Student: The target is an OTU domain-containing protein from Panagrolaimus: MVVEPEGKSMVTFYTTGDGNCGYRSLSTLLTGVEDYHWHIRLKIYEYISYNGENIYGIRSAELAREYYVKYQHLLNVPPQPVNQDLYAGNDDFYALADMLECNIYTYTPDPLPSYPNVNSHFKDNIKINGAPTLFLMYLNNNHYEPIISFQ

The starting binder is a nanobody, numbered sequentially along its chain: QVQLQESGGGSVQAGGSLKLSCAASGRTSSNYDMGWFRQAPGQDREFVATIWVLGATFYADSVKGRFTISRDNAKNTGYLQMNSLKPEDTAVYYCAAALNLLEGRPIGRVYWGQGTQVTVSS

The predicted pose of the binder on its target:
Amino acid sequence: MVVEPEGKSMVTFYTTGDGNCGYRSLSTLLTGVEDYHWHIRLKIYEYISYNGENIYGIRSAELAREYYVKYQHLLNVPPQPVNQDLYAGNDDFYALADMLECNIYTYTPDPLPSYPNVNSHFKDNIKINGAPTLFLMYLNNNHYEPIISFQ
Amino acid sequence: QVQLQESGGGSVQAGGSLKLSCAASGRTSSNYDMGWFRQAPGQDREFVATIWVLGATFYADSVKGRFTISRDNAKNTGYLQMNSLKPEDTAVYYCAAALNLLEGRPIGRVYWGQGTQVTVSS
Repeated sequence: MVVEPEGKSMVTFYTTGDGNCGYRSLSTLLTGVEDYHWHIRLKIYEYISYNGENIYGIRSAELAREYYVKYQHLLNVPPQPVNQDLYAGNDDFYALADMLECNIYTYTPDPLPSYPNVNSHFKDNIKINGAPTLFLMYLNNNHYEPIISFQ
Repeated sequence: QVQLQESGGGSVQAGGSLKLSCAASGRTSSNYDMGWFRQAPGQDREFVATIWVLGATFYADSVKGRFTISRDNAKNTGYLQMNSLKPEDTAVYYCAAALNLLEGRPIGRVYWGQGTQVTVSS
């Protein structure tokens, strides 16, 4: 079950708009800086590659393994813009939530009328009270920012 | 729960080598990143090296080129080969396991070993 926080305004942190913004948002929420976005991406690929049957599926374990091998070397170079094939998606959020035993909630402040249920809640661990939740804002149908506080 | 048992510590002359081992046991221990941290008297515990499940490695700058982390997933055991040891490497070395170690920054629950003493004499 997904609910908007009790009338509080959401404060986000800007993320670089280079196609890595979902992972940059996750890095900011987990570490306080966006700089570990490539590490988090590769860790998610690693996790899916050996646990893929647990992941709701746009990507198979085999594809995640191929991406892990293909892109592992990029841990050692400055980050580059990526194309849409590498954007964070539902499988990546489910995998991270599963790996960290947390919830991930995405909020869309201005949903399109033809897609009113674009808010997403990945791994709602209702029976485990107190599981942490990572909150992201999905803007302009193409960009994530971390929600860092509610005011 | 994951349990970690370190071995391989001891005393060595400067310039010498030691190999530490960390045997992991418990449910799903093969899914864990493994790392080594160390703590000298009067100092905070500091990151030494991390190895991910599929083999990506990360090192503290102070040990790059001298230490090598490795793992044997069939044995659920991690290793730290320490070469060209210096007196400054003297510390208690702790094995760590976590589902996610980002260059020594653990995310989520971390399991620790009891530590093994490494002493490097000049």

All structures and changes in binding here are predictions, not measurements.

Could mutating the binder's glycine 55 to lysine and alanine 56 to glutamate give it a tighter hold?

Tutor: No, the predicted hold is looser. In the starting design, our reference, both CDR2 residues graze target Tyr68, and Ala56 also brushes target Gln72. The candidate has no reliable pose. Long, charged side chains may fit poorly here, but neither mutation can be blamed individually.

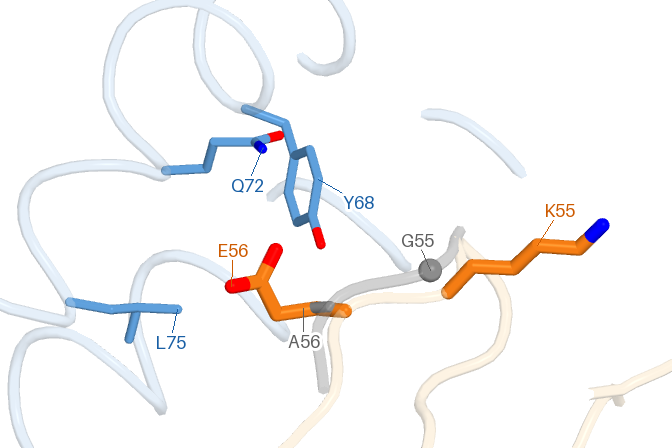
Glycine 55 to lysine and alanine 56 to glutamate, with old side chains gray, new ones orange, and target Tyr68, Gln72 and Leu75 blue. Here and below, any dashes link polar atoms that lie close in one sampled model; the description keeps to bonds found in a majority of the models.

Student: True or false: glycine 55 to alanine would cost the binder some binding.

Tutor: False; predicted binding is retained. Alanine skims target Tyr68 just as glycine does, so a methyl group seems tolerated. Binder Leu99 gains a backbone hydrogen bond to target Lys43 without evident benefit, and the reference stays.

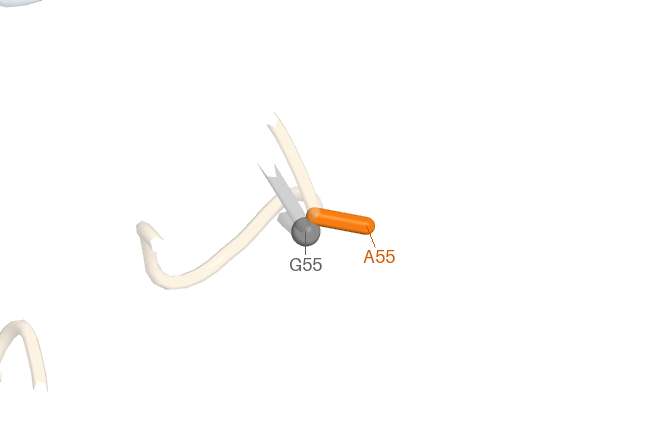
Glycine 55 to alanine, with no target residue near enough to draw.

Student: What would you expect from changing the binder's aspartate 33 to threonine?

Tutor: Expect weaker binding. Asp33, in CDR1, forms a salt bridge with target Lys43 while lying near the negatively charged target Glu46. With neutral threonine, the binder cannot be placed confidently, suggesting that the bridge is worth more than the repulsion costs.

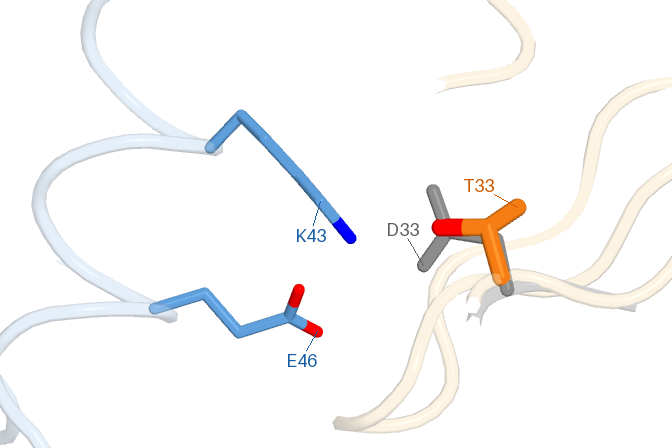
Aspartate 33 to threonine, overlaid on the reference pose beside target Lys43 and Glu46.

Student: How does the binder mutation isoleucine 107 to valine affect the thermodynamic favourability of binding?

Tutor: It is essentially unaffected in the prediction. Either side chain at this CDR3 position rests against target Leu30 and Leu100. Valine is one carbon smaller but still branched and hydrophobic, which apparently suffices. The reference keeps isoleucine.

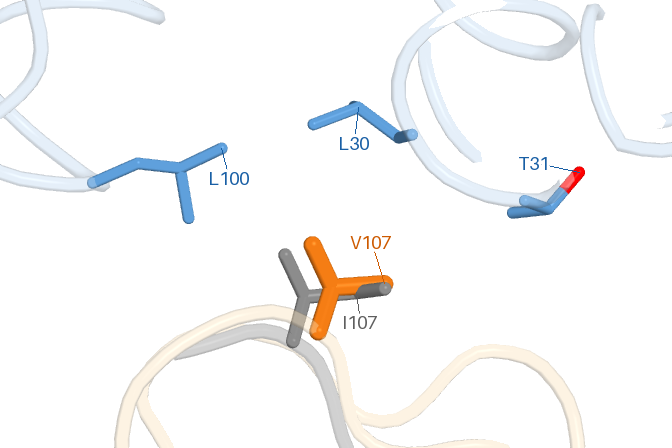
Isoleucine 107 to valine, with target Leu30, Thr31 and Leu100.

Student: If the binder carried aspartate 33 to arginine and arginine 105 to lysine, would it lose grip?

Tutor: Yes, its modelled grip loosens greatly. In the reference, Asp33 pairs with target Lys43, and Arg105 in CDR3 hydrogen-bonds to the backbone of target Thr31. The candidate has no dependable pose. Putting a positive charge beside that lysine is a plausible cause, though the mutations are not separated.

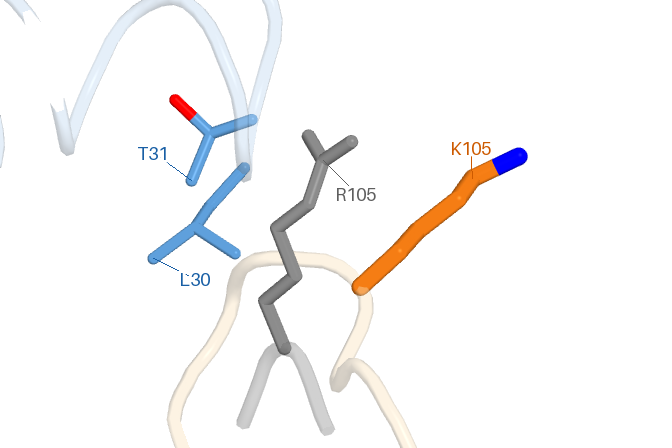
Arginine 105 to lysine, overlaid on the reference pose near target Leu30 and Thr31.

Student: Identify the impact of the binder's leucine 54 to threonine on binding strength.

Tutor: Predicted strength decreases sharply. Leu54, in CDR2, nestles against target Glu46, Arg65 and Tyr68, and its backbone hydrogen-bonds to that glutamate. Threonine leaves the pose uncertain. Being shorter and more polar, it probably cannot reproduce leucine's fit.

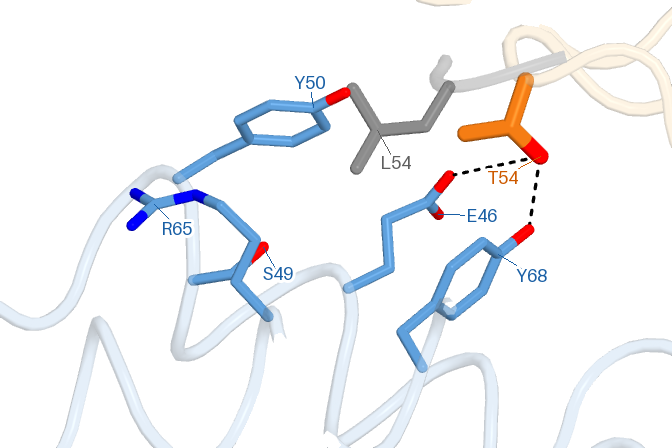
Leucine 54 to threonine among target Glu46, Ser49, Tyr50, Arg65 and Tyr68.

Student: Could isoleucine 107 to glutamate give the binder a tighter hold?

Tutor: No, a looser hold is predicted, with no trustworthy pose. Glutamate would bring a charge against target Leu30 and Leu100, which cannot compensate it for lost water. Since valine is tolerated, this spot seems to need hydrophobic character more than an exact size.

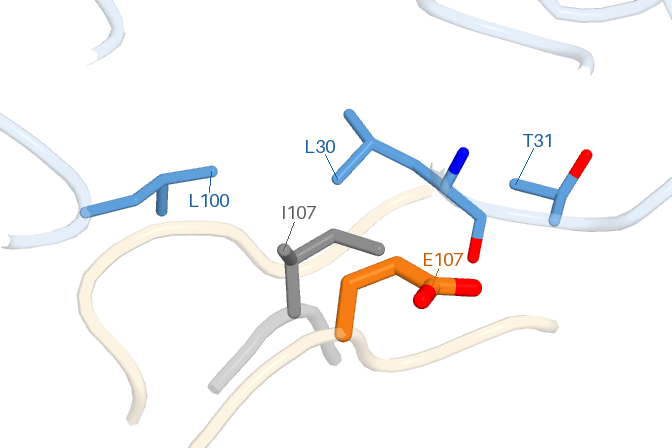
Isoleucine 107 to glutamate, facing target Leu30, Thr31 and Leu100.

Student: True or false: arginine 105 to glutamate with proline 106 to leucine would cost the binder some binding.

Tutor: False; it gains a great deal of predicted binding and becomes the reference, carrying both mutations forward. Arg105's contacts with target Thr31 disappear, and neither new CDR3 residue touches the target steadily, nor does the original proline.

Instead, the pose shifts. Binder Trp52 and Leu54 gain contact with target Tyr71, and binder Leu101 with target Lys43. Meanwhile binder Trp52, Leu54 and Phe58 part from target Tyr68, Arg65 and Leu75, respectively. Removing proline's constraint or reversing the charge may let the loop settle differently, but local contacts don't explain the gain, and neither mutation earns sole credit.

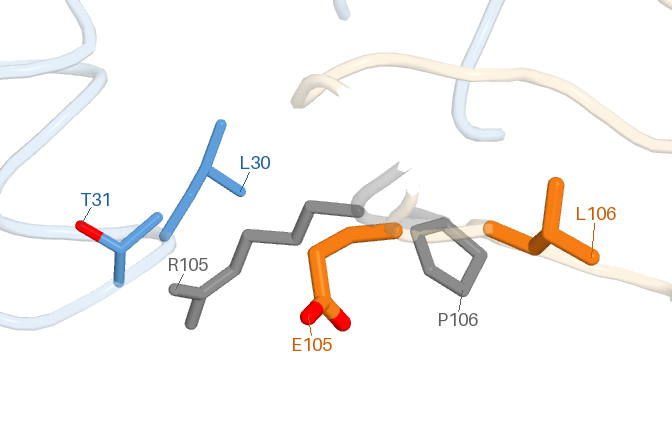
Arginine 105 to glutamate and proline 106 to leucine, with target Leu30 and Thr31.

Student: What would you expect from alanine 56 to valine plus leucine 101 to phenylalanine in this new reference?

Tutor: Expect much weaker binding. Binder Ala56 only brushes target Tyr71 and Leu75, while Leu101 in CDR3 sits against target Lys43, Met99 and Leu100. No convincing pose emerges for the candidate. Both replacements stay hydrophobic but add bulk, so crowding at either site is possible.

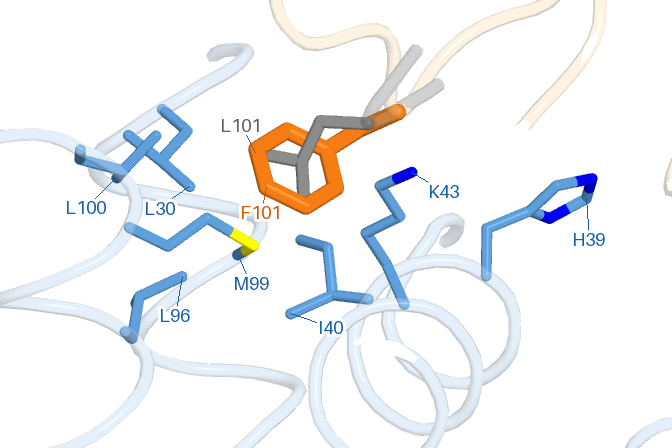
Leucine 101 to phenylalanine, with target residues including Lys43, Met99 and Leu100.

Student: How is the favourability of binding affected by the binder mutations leucine 101 to glutamate and glutamate 103 to serine?

Tutor: It goes down steeply in the prediction, and the pose is unresolved. Glu103, also in CDR3, makes only glancing contact with target His39 in the reference. Charging Leu101's position beside the hydrophobic target Met99 and Leu100 looks the likelier problem, though serine may contribute.

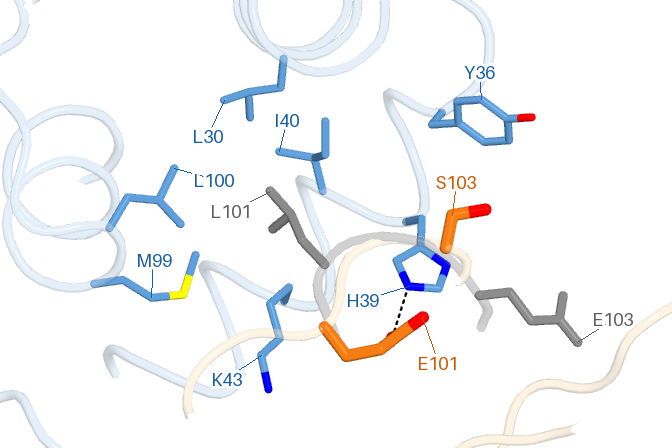
Leucine 101 to glutamate and glutamate 103 to serine, with target residues including His39, Lys43, Met99 and Leu100.

Student: If the leucine 102 to glycine candidate were made, would the binder lose grip?

Tutor: Yes, its predicted grip loosens severely. Leu102 reaches from CDR3 to target Thr31, Tyr36 and Ile40. With glycine, there is no reliable placement. Losing the side chain presumably uncovers this largely nonpolar patch, and may also make the loop too flexible.

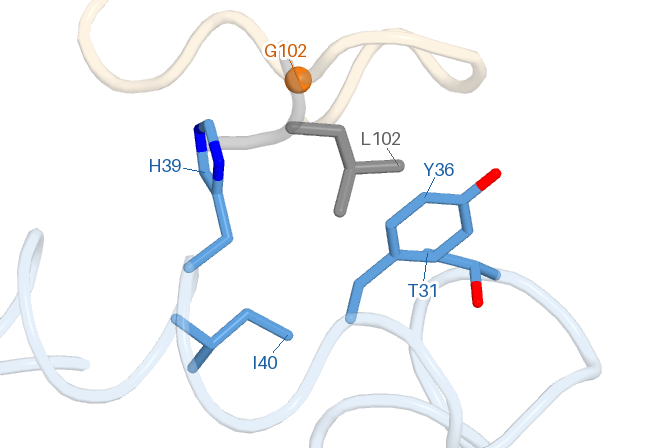
Leucine 102 to glycine beside target Thr31, Tyr36, His39 and Ile40.

Student: Identify the impact of asparagine 100 to glycine on this binder's binding strength.

Tutor: Computed binding strength increases, and this candidate becomes the reference. Asn100, in CDR3, makes a backbone hydrogen bond to target His39, whereas glycine has no stable target contact.

Its neighbours rearrange, however. Binder Leu99 trades target Met99 for target Leu100 and Glu101, binder Leu102 trades target Thr31 for His39, and binder Leu101 leaves target Lys43. Glycine allows backbone angles that other residues disfavour, so it may help the surrounding leucines settle.

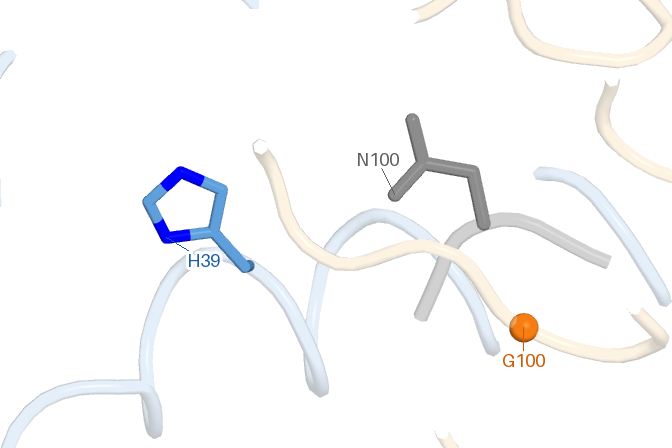
Asparagine 100 to glycine near target His39.

Student: Could aspartate 33 to threonine with leucine 102 to phenylalanine tighten the binder's hold?

Tutor: No, the modelled hold is far looser, without a credible pose. Asp33 both leans on target Lys43 and forms a salt bridge with it, while Leu102 fits against target Tyr36, His39 and Ile40. The threonine mutation is already harmful alone in the starting design, so we cannot tell whether phenylalanine adds damage.

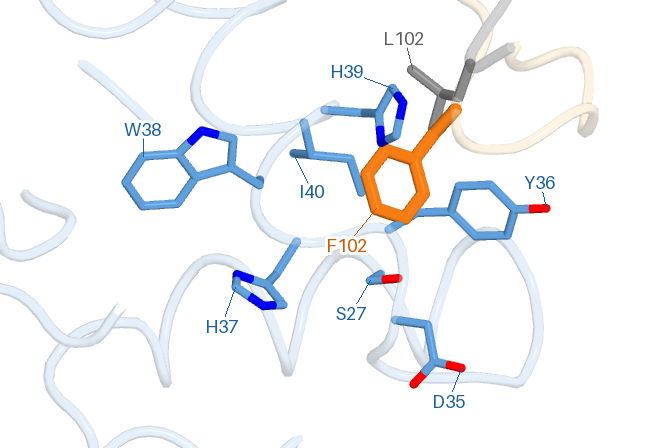
Leucine 102 to phenylalanine, overlaid on the reference pose, with target residues including Tyr36, His39 and Ile40.

Student: True or false: leucine 54 to proline would cost the binder some binding.

Tutor: True, much of the predicted binding is lost. Leu54 now lies against target Glu46, Tyr50 and Tyr68, keeping its backbone hydrogen bond to the glutamate. Proline lacks an amide hydrogen and restricts the backbone, so it could disrupt both bond and packing, although the pose is too uncertain to confirm that.

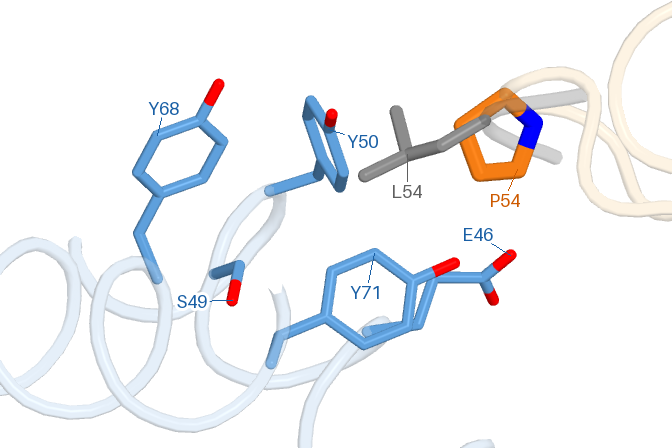
Leucine 54 to proline among target Glu46, Ser49, Tyr50, Tyr68 and Tyr71.

Student: What would you expect from leucine 54 to lysine together with arginine 109 to asparagine in the binder?

Tutor: Expect far weaker binding. Lysine keeps the backbone bond to target Glu46 and the packing against Glu46 and Tyr50, but loses target Tyr68. In CDR3, Arg109's salt bridge with target Glu101 vanishes, and asparagine finds no lasting partner. Binder Leu99 also loses target Leu100 and Glu101. Both loops give up contacts, so either mutation could be responsible.

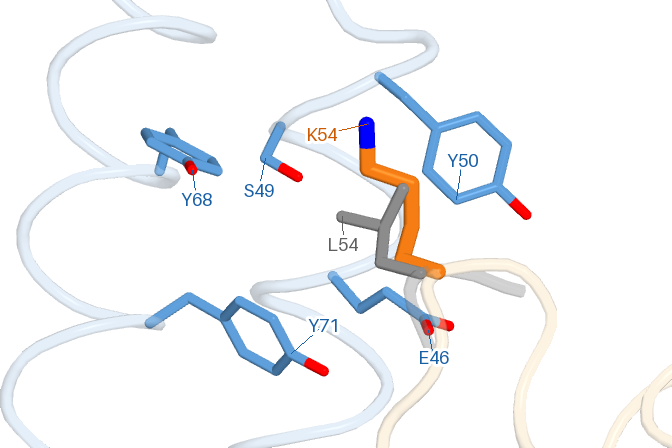
Leucine 54 to lysine, with target Glu46, Ser49, Tyr50, Tyr68 and Tyr71.

Student: How does the binder's leucine 54 to tryptophan affect the favourability of binding?

Tutor: It is predicted to fall a long way. Tryptophan retains the backbone bond and the contacts with target Glu46 and Tyr50, but touches target Leu75 instead of Tyr68. Binder Leu99 also loses target Glu101. Hydrophobicity alone seems insufficient here; leucine's size and shape probably matter too.

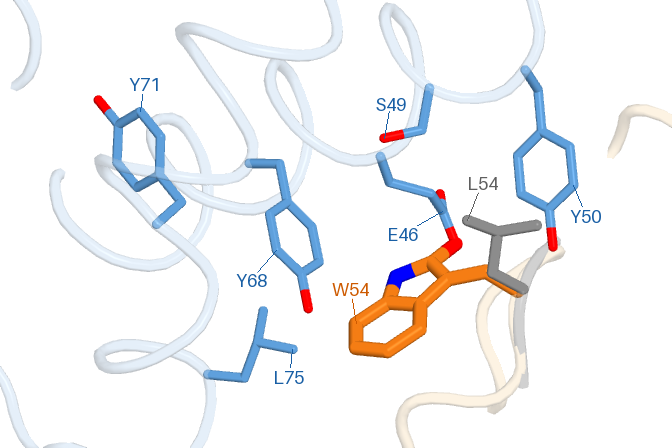
Leucine 54 to tryptophan, with target residues including Glu46, Tyr50, Tyr68 and Leu75.

Student: Which design comes out best overall?

Tutor: The one combining arginine 105 to glutamate, proline 106 to leucine and asparagine 100 to glycine. Its interface is modelled confidently, and it is predicted to bind far better than the start: QVQLQESGGGSVQAGGSLKLSCAASGRTSSNYDMGWFRQAPGQDREFVATIWVLGATFYADSVKGRFTISRDNAKNTGYLQMNSLKPEDTAVYYCAAALGLLEGELIGRVYWGQGTQVTVSS

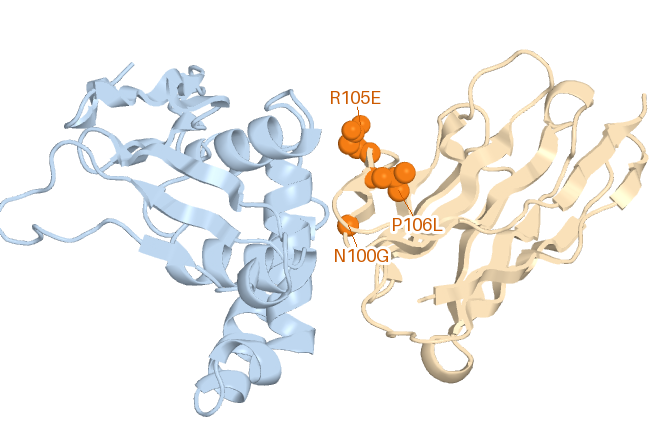
The final complex, with the target pale blue, the binder pale orange, and side chains that differ from the start as orange spheres.

Student: So what does this target want from a binder?

Tutor: The predictions favor closely fitting hydrophobic side chains on this mostly helical site, supported by paired charges. In CDR1, they favor aspartate at 33 opposite target Lys43. In CDR2, they favor leucine at 54 against target Tyr50 and Tyr68, with the backbones of binder Val53 and Leu54 bonding to target Glu46. The binder's aromatic Trp52 spans target His39, Leu42, Lys43, Glu46 and Tyr71, though no candidate tests it.

In CDR3, they favor leucine at 102 against target Tyr36, His39 and Ile40, and isoleucine or valine at 107 against target Leu30 and Leu100. Binder Glu103 hydrogen-bonds to target His39 and binder Arg109 pairs with target Glu101, though neither is changed alone. Glycine is preferred at binder position 100, perhaps for loop shape. Binder Glu105 and Leu106 are favored as a pair, with the glutamate finally resting on target Thr31 and Tyr36.

The predictions argue against removing the binder's negative charge at 33, putting threonine, proline or tryptophan at 54, stripping the side chain from 102, or placing glutamate at 107. Charged residues at 55 and 56, lysine at 54 and replacements for Leu101 also look risky, but that evidence comes only from paired mutations.